Interviewer: The target is pyrrolidone-carboxylate peptidase from the Asgard group, with this sequence: MQRVILTGFEPFGEDKLNPALEIITDLSKEQLPGCELLTIKLPVVFGKAIEILEQAIAKAKPALILSIGQAGGRNTIAVEKIGININDARIADNEGNKPKDELIVKDGPAAYFTTIDCRRTVTAITRAGIPAILSYSASTYVCNNLIYGTLHYITTYQLPSKYGFLHVPYLPEQVAKKEKALPSMSLAMMKKAVKIALEVNL

The starting design is an 84-residue minibinder: MLTVSEVRKILKLIRKAIKDPKIKLVYIIAGIEQYLEQNGEKKLLKYVQKEGAKVTSKKKRQKLLKKLLKIFEKILKKAKKAEQ

Computed backbone of the complex, before any changes:
């Protein structure tokens, strides 16, 4: 039985839903063989999401941590390879912070690579008929803040935990009534992709 | 059984923590516990948990870290022999 932390984010901006939160909520109702799954809703707040996840990692001592975030406008699952040492927000976070070109860790390295097997993960997801790519930029908002900060924590404390991040499209109901045609992916497809990512990396 | 690679990571953390008081003991202990749990090291796990809970000062923190350093240095020698 391996312990897994699966994180999603609360809604932000003008959205009333976050597909990442919907995915982890639905998965929390399932029993996954060989896996003790702990789901966490993270705030969309620079720094605070990192603090909450650090405390959860120290307590649960997970073998794998997989974070999920919304990437509106995309039509694929994106397996993120890298977090970079920059906060640069185009909109305020949910507590009004809007950092501009600021370091996440003053004396930290420019970047950290995620430690899941990103290529095997992309390959396994696409073989299941689900669009997925390997991504080298998670942008510079709260999702990237979480990637970098969590990997910095894991590295600083020499933890054996693996860390990965999936960006996911909008749910259909988020875009169905909009005048623009925007891409989306069903909850069922995204749940399946997340399960595959967990299986590949356990 | 801890691997050579795992023990080296633990030693690197302990040595860094001895020199840097900003490295929080609660996270040092949690990280060591994670390795010990993964490898079924029940006796050492209980020792680390018990001794960590006794630390109430910077002096006690440093004393525990130096004791752990000696313990894991011995474990490293054993792990190297097992992987020959």
């Amino acid at each position: 039985m391996q312990r897994v932390i699966l994180t999603g984010f609360e809604p932000f901006g003008e959205d009333k839903l976050n597909p990442a939160l919907e995915i982890i909520t639905d998965l929390s109702k399932e029993q996954l063989p060989g896996c003790e799954l702990l789901t966490i809703k993270l705030p969309v707040v620079f720094g605070k999401a990192i603090e909450i996840l650090e405390q959860a990692i120290a307590k649960a001592k997970p073998a794998l941590i997989l974070s999920i975030g919304q990437a509106g406008g995309r039509n694929t699952i994106a397996v993120e390879k890298i977090g970079i040492n920059i906060n640069d927000a185009r909109i305020a976070d949910n507590e009004g912070n809007k950092p501009k070109d600021e370091l996440i860790v003053k004396d930290g390295p420019a970047a950290y690579f995620t430690t899941i097997d990103c290529r095997r993960t992309v390959t396994a997801i696409t073989r299941a008929g689900i669009p997925a790519i390997l991504s080298y930029s998670a942008s510079t908002y709260v999702c990237n803040n979480l990637i970098y900060g969590t990997l910095h924590y894991i590295t600083t404390y020499q933890l054996p935990s693996k860390y990965g991040f999936l960006h996911v499209p909008y749910l259909p109901e988020q875009v169905a009534k909009k005048e623009k045609a925007l891409p989306s992916m069903s909850l069922a497809m995204m749940k399946k992709a997340v399960k595959i990512a967990l299986e590949v990396n356990l | 059984m801890l691997t050579v690679s795992e023990v080296r990571k633990i030693l690197k953390l302990i040595r860094k923590a001895i020199k840097d008081p900003k490295i929080k003991l609660v996270y040092i202990i949690a990280g060591i516990e994670q390795y010990l749990e993964q490898n079924g090291e029940k006796k050492l796990l209980k020792y680390v948990q018990k001794e960590g809970a006794k630390v109430t000062s910077k002096k006690k923190r440093q004393k525990l870290l130096k004791k752990l350093l000696k313990i894991f240095e011995k474990i490293l020698k054993k792990a190297k022999k097992a992987e020959q």

Designer: All structures and binding effects here are computed estimates that would need confirming by experiment.

Interviewer: What would you expect from Q to E at position 34 of the binder?

Designer: Expect much weaker binding. On the binder's second helix, Q34 rests against the target's K61 and P160 and hydrogen-bonds to S161 and the P62 backbone. With E, no reliable complex is predicted. Glutamate has nearly the same shape, so the likely problem is a negative charge partly shielded from water and close to a backbone carbonyl. The starting design remains the running best.

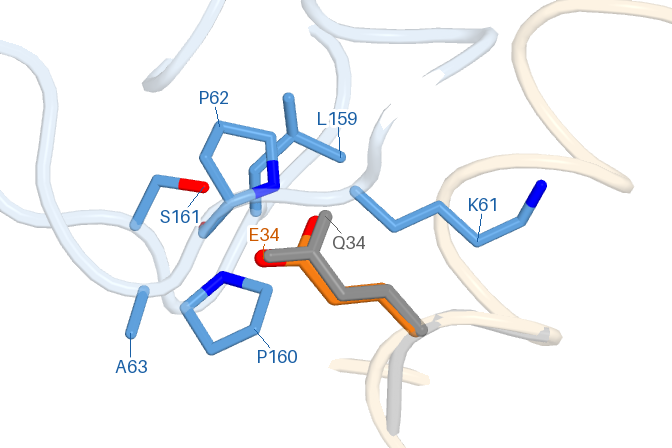
Q to E at binder position 34, with the old side chain gray, the new one orange and target residues, including K61, P62 and S161, blue. Dashes in these pictures mark polar contacts in a single prediction; the discussion ignores those that don't recur across predictions.

Interviewer: Characterise the outcome of K to I at position 24, A to I at position 30 and Q to D at position 34.

Designer: Greatly impaired binding is predicted, with no dependable placement on the target. Originally, the binder's K24 hydrogen-bonds through its backbone to target Y157, and its A30 sits against target A58. Isoleucine could crowd A58, and aspartate again puts a negative charge at 34, but their effects can't be separated.

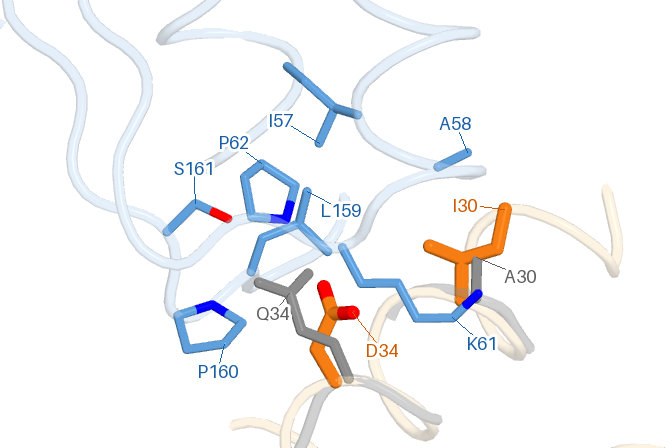
Q to D at position 34 and A to I at position 30, near target A58, K61 and P160.

Interviewer: Does Y to H at position 27 strengthen or weaken the complex?

Designer: It does neither, by prediction. The binder's Y27 lies against target A58, Y153 and Y157. The smaller histidine loses A58, keeps both tyrosines and adds a hydrogen bond to Y153, while binder K9 settles against target Q158. The gains and losses seem to cancel, and the mutation isn't kept.

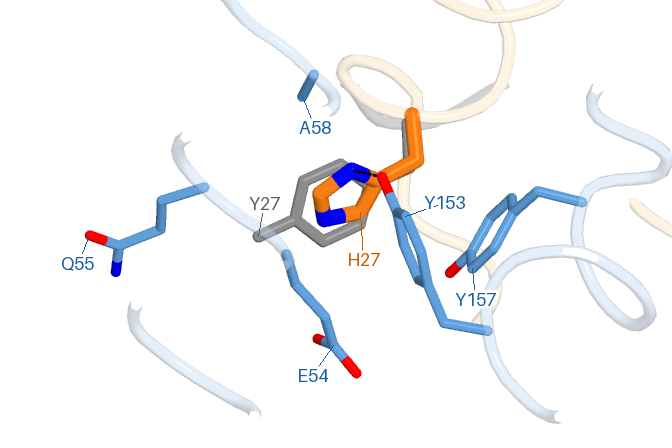
Y to H at position 27, near target A58, Y153 and Y157.

Interviewer: Is E to M at position 37 an upgrade?

Designer: No, more of a predicted sidegrade. The binder's E37 forms a salt bridge with target R3, whereas methionine leans on target K61. Nonpolar contact along that lysine may compensate for the lost charge pair. E37 stays.

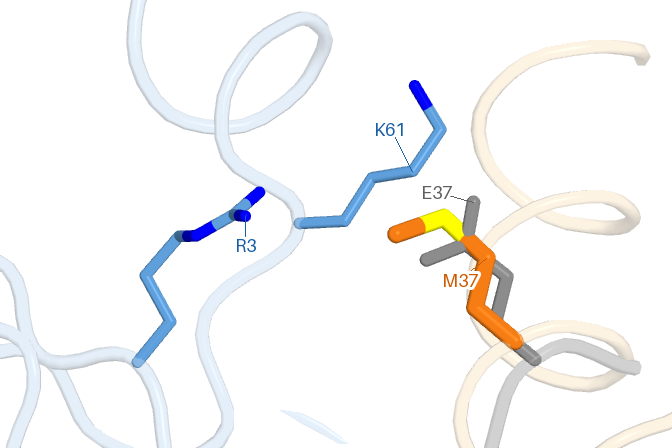
E to M at position 37, beside target R3 and K61.

Interviewer: What would you expect from K to L at position 9?

Designer: Expect weaker binding. K9, on the binder's first helix, only grazes target Q158, and leucine makes closer contact with it, so the contacts don't explain the decline. The position may prefer a long, positively charged side chain.

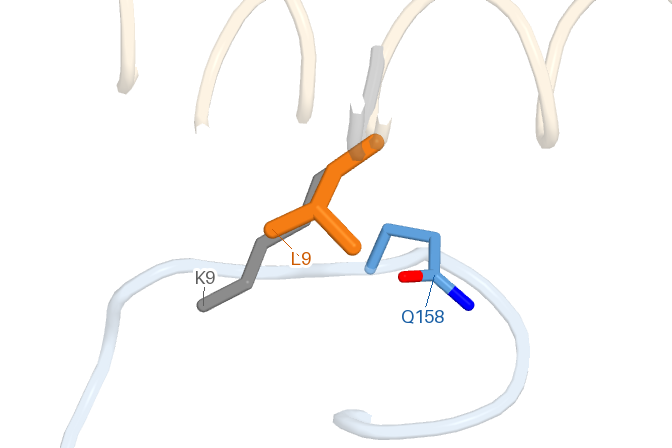
K to L at position 9, beside target Q158.

Interviewer: Characterise the outcome of E to W at position 37.

Designer: Severely impaired binding, as modelled. The salt bridge to target R3 is no longer possible, and no convincing complex emerges. Since methionine gives up that bridge at little cost, tryptophan's rigid bulk is the likelier cause.

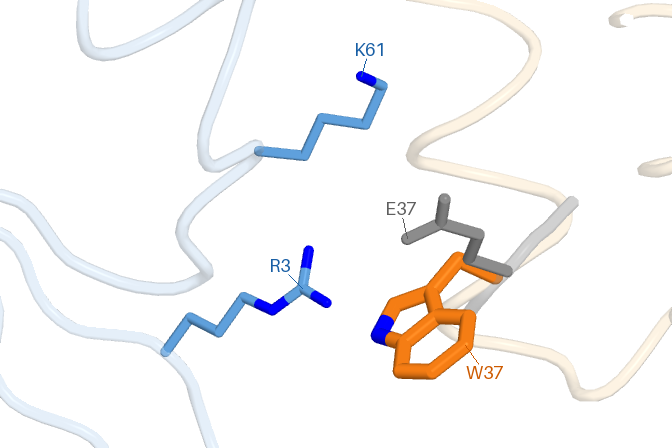
E to W at position 37, beside target R3 and K61.

Interviewer: Do K to L at position 24, Q to F at position 34 and Y to R at position 35 strengthen or weaken the complex?

Designer: They weaken it sharply in the prediction, leaving its geometry uncertain. The binder's Y35 normally covers target Q158 and P160 and hydrogen-bonds to the Q158 backbone. Arginine may replace that ring poorly, and phenylalanine may be too broad for the place Q34 holds. The bond from binder K24 uses backbone atoms, which leucine also has, but no mutation is isolated here.

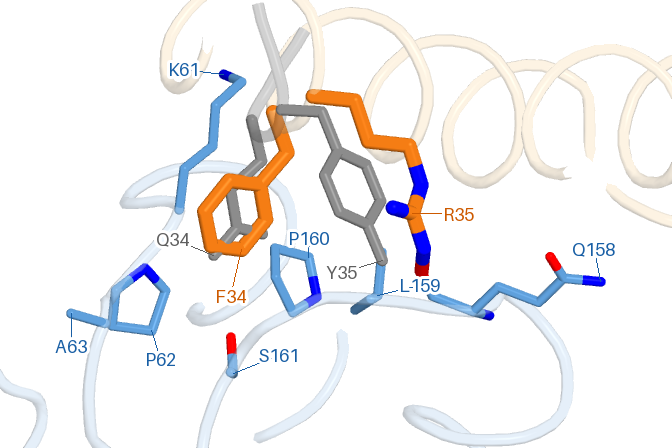
Q to F at position 34 and Y to R at position 35, near target K61, Q158 and P160.

Interviewer: Is it an upgrade to combine K to R at position 22, I to Y at position 23 and I to Q at position 28?

Designer: No, a large predicted downgrade, without a trustworthy bound structure. The binder's I23 and I28 both press against target Y157, which binder K22 just brushes. Exchanging the isoleucines for a large ring and a polar amide plausibly spoils that tyrosine's nonpolar seat.

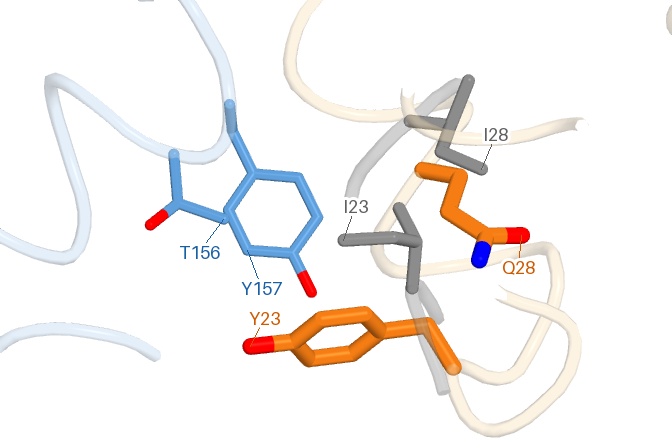
I to Y at position 23 and I to Q at position 28, near target T156 and Y157.

Interviewer: What would you expect from Q to A at position 34, Y to F at position 35 and E to L at position 37?

Designer: Expect far weaker binding, with no clear way of docking. Alanine has little reach toward target K61 and P160, phenylalanine lacks the hydroxyl for bonding to the Q158 backbone, and leucine cannot form a salt bridge with R3. The combined loss along one helix is probably too much.

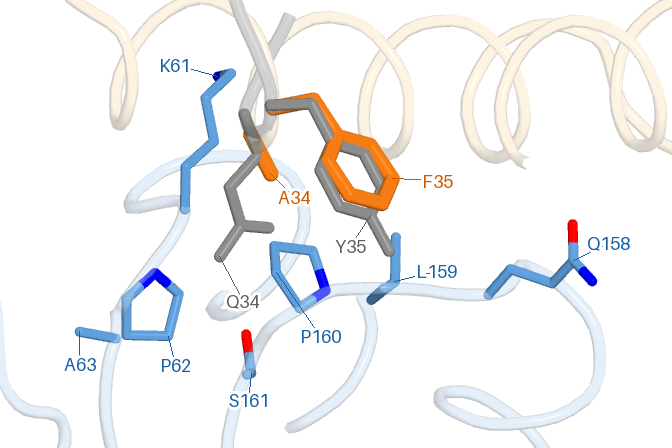
Q to A at position 34 and Y to F at position 35, near target K61, Q158 and P160.

Interviewer: Characterise K to V at position 24, Y to W at position 27 and Q to W at position 38.

Designer: Heavily impaired binding is predicted. In the starting binder, K24 bonds to target Y157, Y27 meets the target's tyrosines and Q38 touches target P160. The variant can't be placed reliably. The tryptophans may be too large, though valine could also distort the binder's loop.

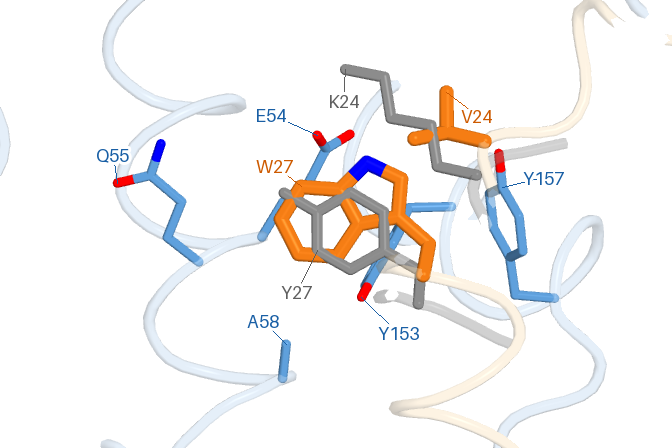
Y to W at position 27 and K to V at position 24, near target A58, Y153 and Y157.

Interviewer: Does L to F at position 13 strengthen or weaken the complex?

Designer: It is predicted to weaken it greatly. L13, on the binder's first helix, fits against target Y157 and Q158, while phenylalanine yields no credible complex. That suggests there is too little room for a ring. The starting design is still the running best.

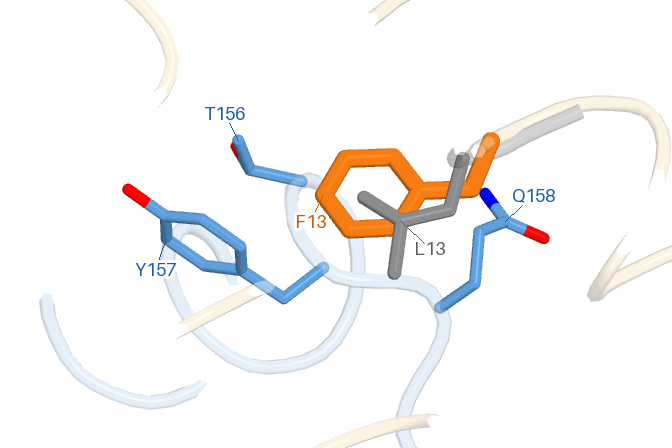
L to F at position 13, near target T156, Y157 and Q158.

Interviewer: Are K to R at position 9, Y to H at position 27 and I to V at position 28 an upgrade?

Designer: Yes, a large predicted upgrade. The binder's R9 hydrogen-bonds to the target's L159 backbone, where lysine merely skimmed Q158. H27 again bonds to target Y153 and contacts both tyrosines, and V28 keeps isoleucine's contact with Y157. Binder Y35 loses its packing against target Q158, as does binder Q38 against P160.

Arginine's reach and hydrogen-bond donors offer an appealing explanation, since H27 alone changes little, but valine or the combination could matter too. All three mutations enter the running best.

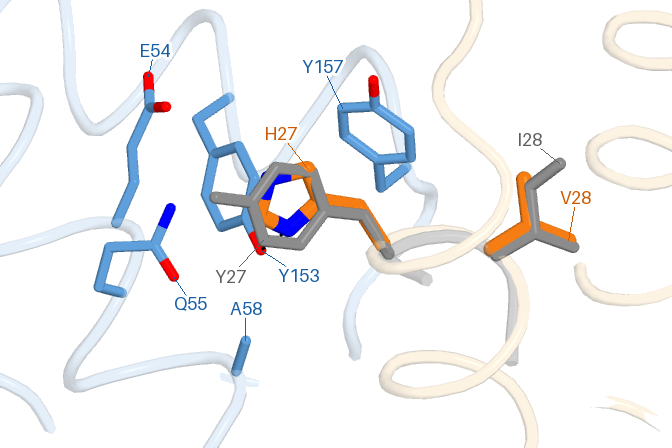
Y to H at position 27 and I to V at position 28, near target Y153 and Y157.

Interviewer: What would you expect from I to L at position 23?

Designer: Expect roughly unchanged binding. Leucine keeps this loop's contact with target Y157 and adds T156, while binder Y35 regains its packing against target Q158. Either aliphatic side chain appears adequate, and extra contact need not bring a benefit. I23 stays.

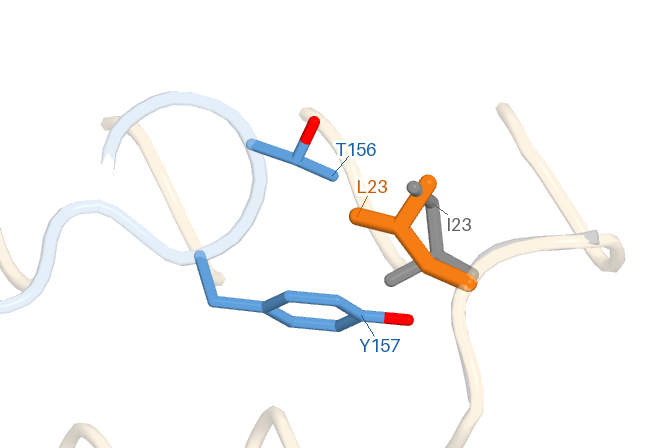
I to L at position 23, beside target T156 and Y157.

Interviewer: Characterise R to V at position 9, K to H at position 16 and A to G at position 30.

Designer: Strongly impaired binding is predicted. Valine touches target Q158 but loses arginine's bond to the L159 backbone. Histidine, like lysine, hardly reaches target T156. Glycine gives up the contact with target A58, only grazes K61 and may loosen the helix. Binder Q38 returns to target P160 without rescuing the design. This fits the earlier decline with leucine at 9, though the blame may be shared.

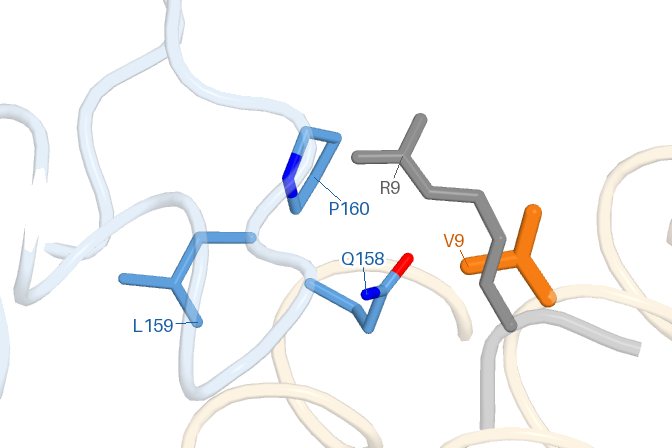
R to V at position 9, near target Q158, L159 and P160.

Interviewer: Does L to S at position 13 strengthen or weaken the complex?

Designer: It strengthens it, as modelled. Serine keeps leucine's contact with target Q158 and gives up the packing against Y157. Meanwhile, binder Y35 and Q38 settle back against target Q158 and P160, respectively. A smaller residue may let this target loop sit more comfortably. S13 joins the running best.

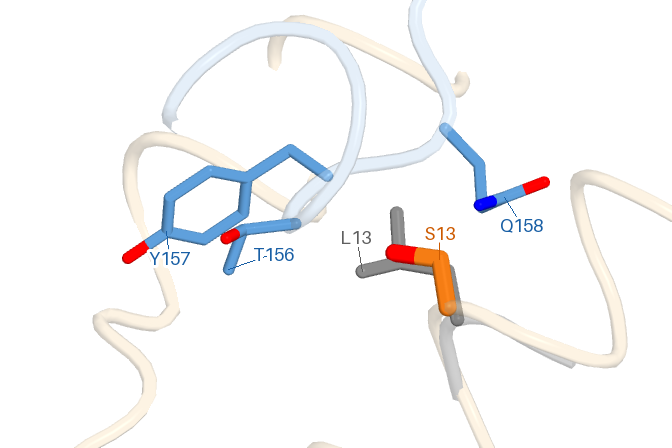
L to S at position 13, near target T156, Y157 and Q158.

Interviewer: Are H to N at position 27, G to I at position 31 and Q to M at position 34 an upgrade?

Designer: No, a steep predicted downgrade, with no well-defined complex. Asparagine removes the ring lying against target Y153 and Y157. Isoleucine adds bulk where glycine lightly meets target L159, possibly holding the helix away. Methionine forfeits glutamine's hydrogen bonds to target P62 and S161. This round can't tell us which matters, and the set is dropped.

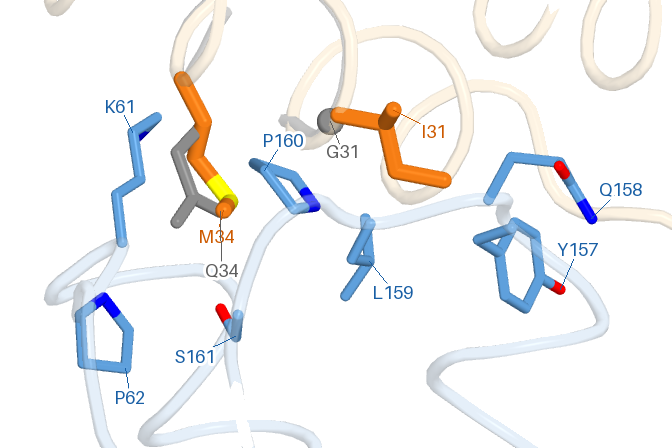
Q to M at position 34 and G to I at position 31, near target K61, L159 and P160.

Interviewer: What would you expect from S to L at position 13, I to L at position 23 and H to F at position 27?

Designer: Expect about the same binding. The binder's L13 recovers contact with target Y157, and L23 maintains its own. F27 loses the hydrogen bond to target Y153 but lies against both tyrosines and adds Q55 and A58. That broader packing might offset giving up serine. The running best is unchanged.

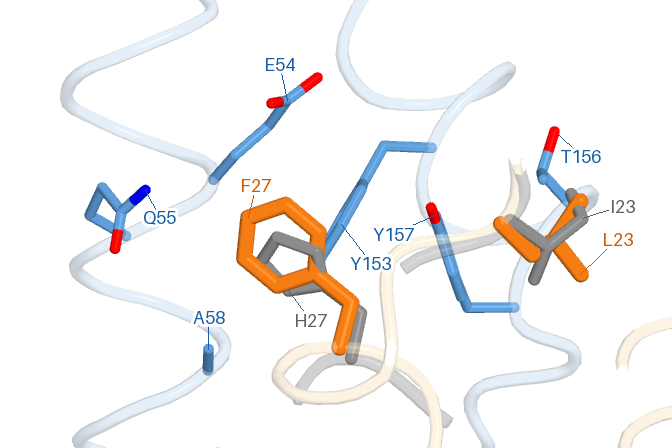
H to F at position 27 and I to L at position 23, near target Q55, A58, Y153 and Y157.

Interviewer: Characterise Q to M at position 34 on its own.

Designer: Improved binding is predicted. Methionine keeps the contacts with target K61 and P160 while losing the hydrogen bonds to P62 and S161, and binder S13 gains a hydrogen bond to the target's Y157 backbone. Perhaps glutamine's bonds scarcely repay the cost of taking its amide out of water, whereas a flexible nonpolar chain fills the space cheaply. This also points to N27, I31 or the combination as the trouble in the earlier round with methionine. M34 is kept.

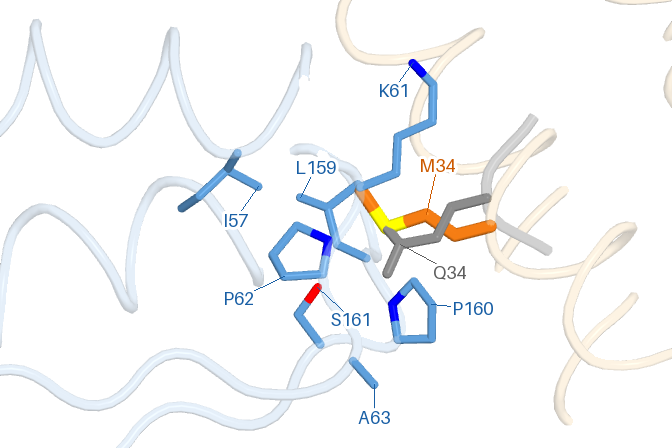
Q to M at position 34, near target K61, P62, P160 and S161.

Interviewer: Which design is best overall?

Designer: The one carrying R9, S13, H27, V28 and M34, which is predicted to bind far better than the start, with a confidently modelled interface: MLTVSEVRRILKSIRKAIKDPKIKLVHVIAGIEMYLEQNGEKKLLKYVQKEGAKVTSKKKRQKLLKKLLKIFEKILKKAKKAEQ

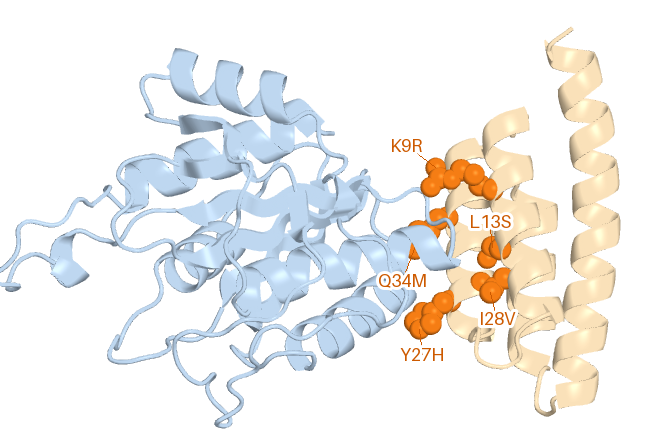
The whole final complex, with the target pale blue, the binder pale orange and side chains that differ from the start as orange spheres.

Interviewer: What does this target want from a binder?

Designer: The predictions favor nonpolar contact around the target's Y153, Y157 and P160, together with hydrogen bonds to its backbone from Y157 to L159. On the binder, those bonds come from a long donor, arginine, at 9, a small polar residue at 13 and tyrosine at 35.

Around the target's tyrosines, they favor aliphatic residues at binder positions 23 and 28, the backbone bond from 24, and a single ring at 27, where histidine, tyrosine and phenylalanine each appear workable. Position 34 does best with flexible, nonpolar methionine. Binder E33 and E37 pair with target K61 and R3, although the latter pair looks replaceable.

The predictions argue against leucine at 9, phenylalanine at 13, negative charge at 34 and tryptophan at 37. They also lean toward keeping A30 and G31, though that evidence comes only from combined mutations.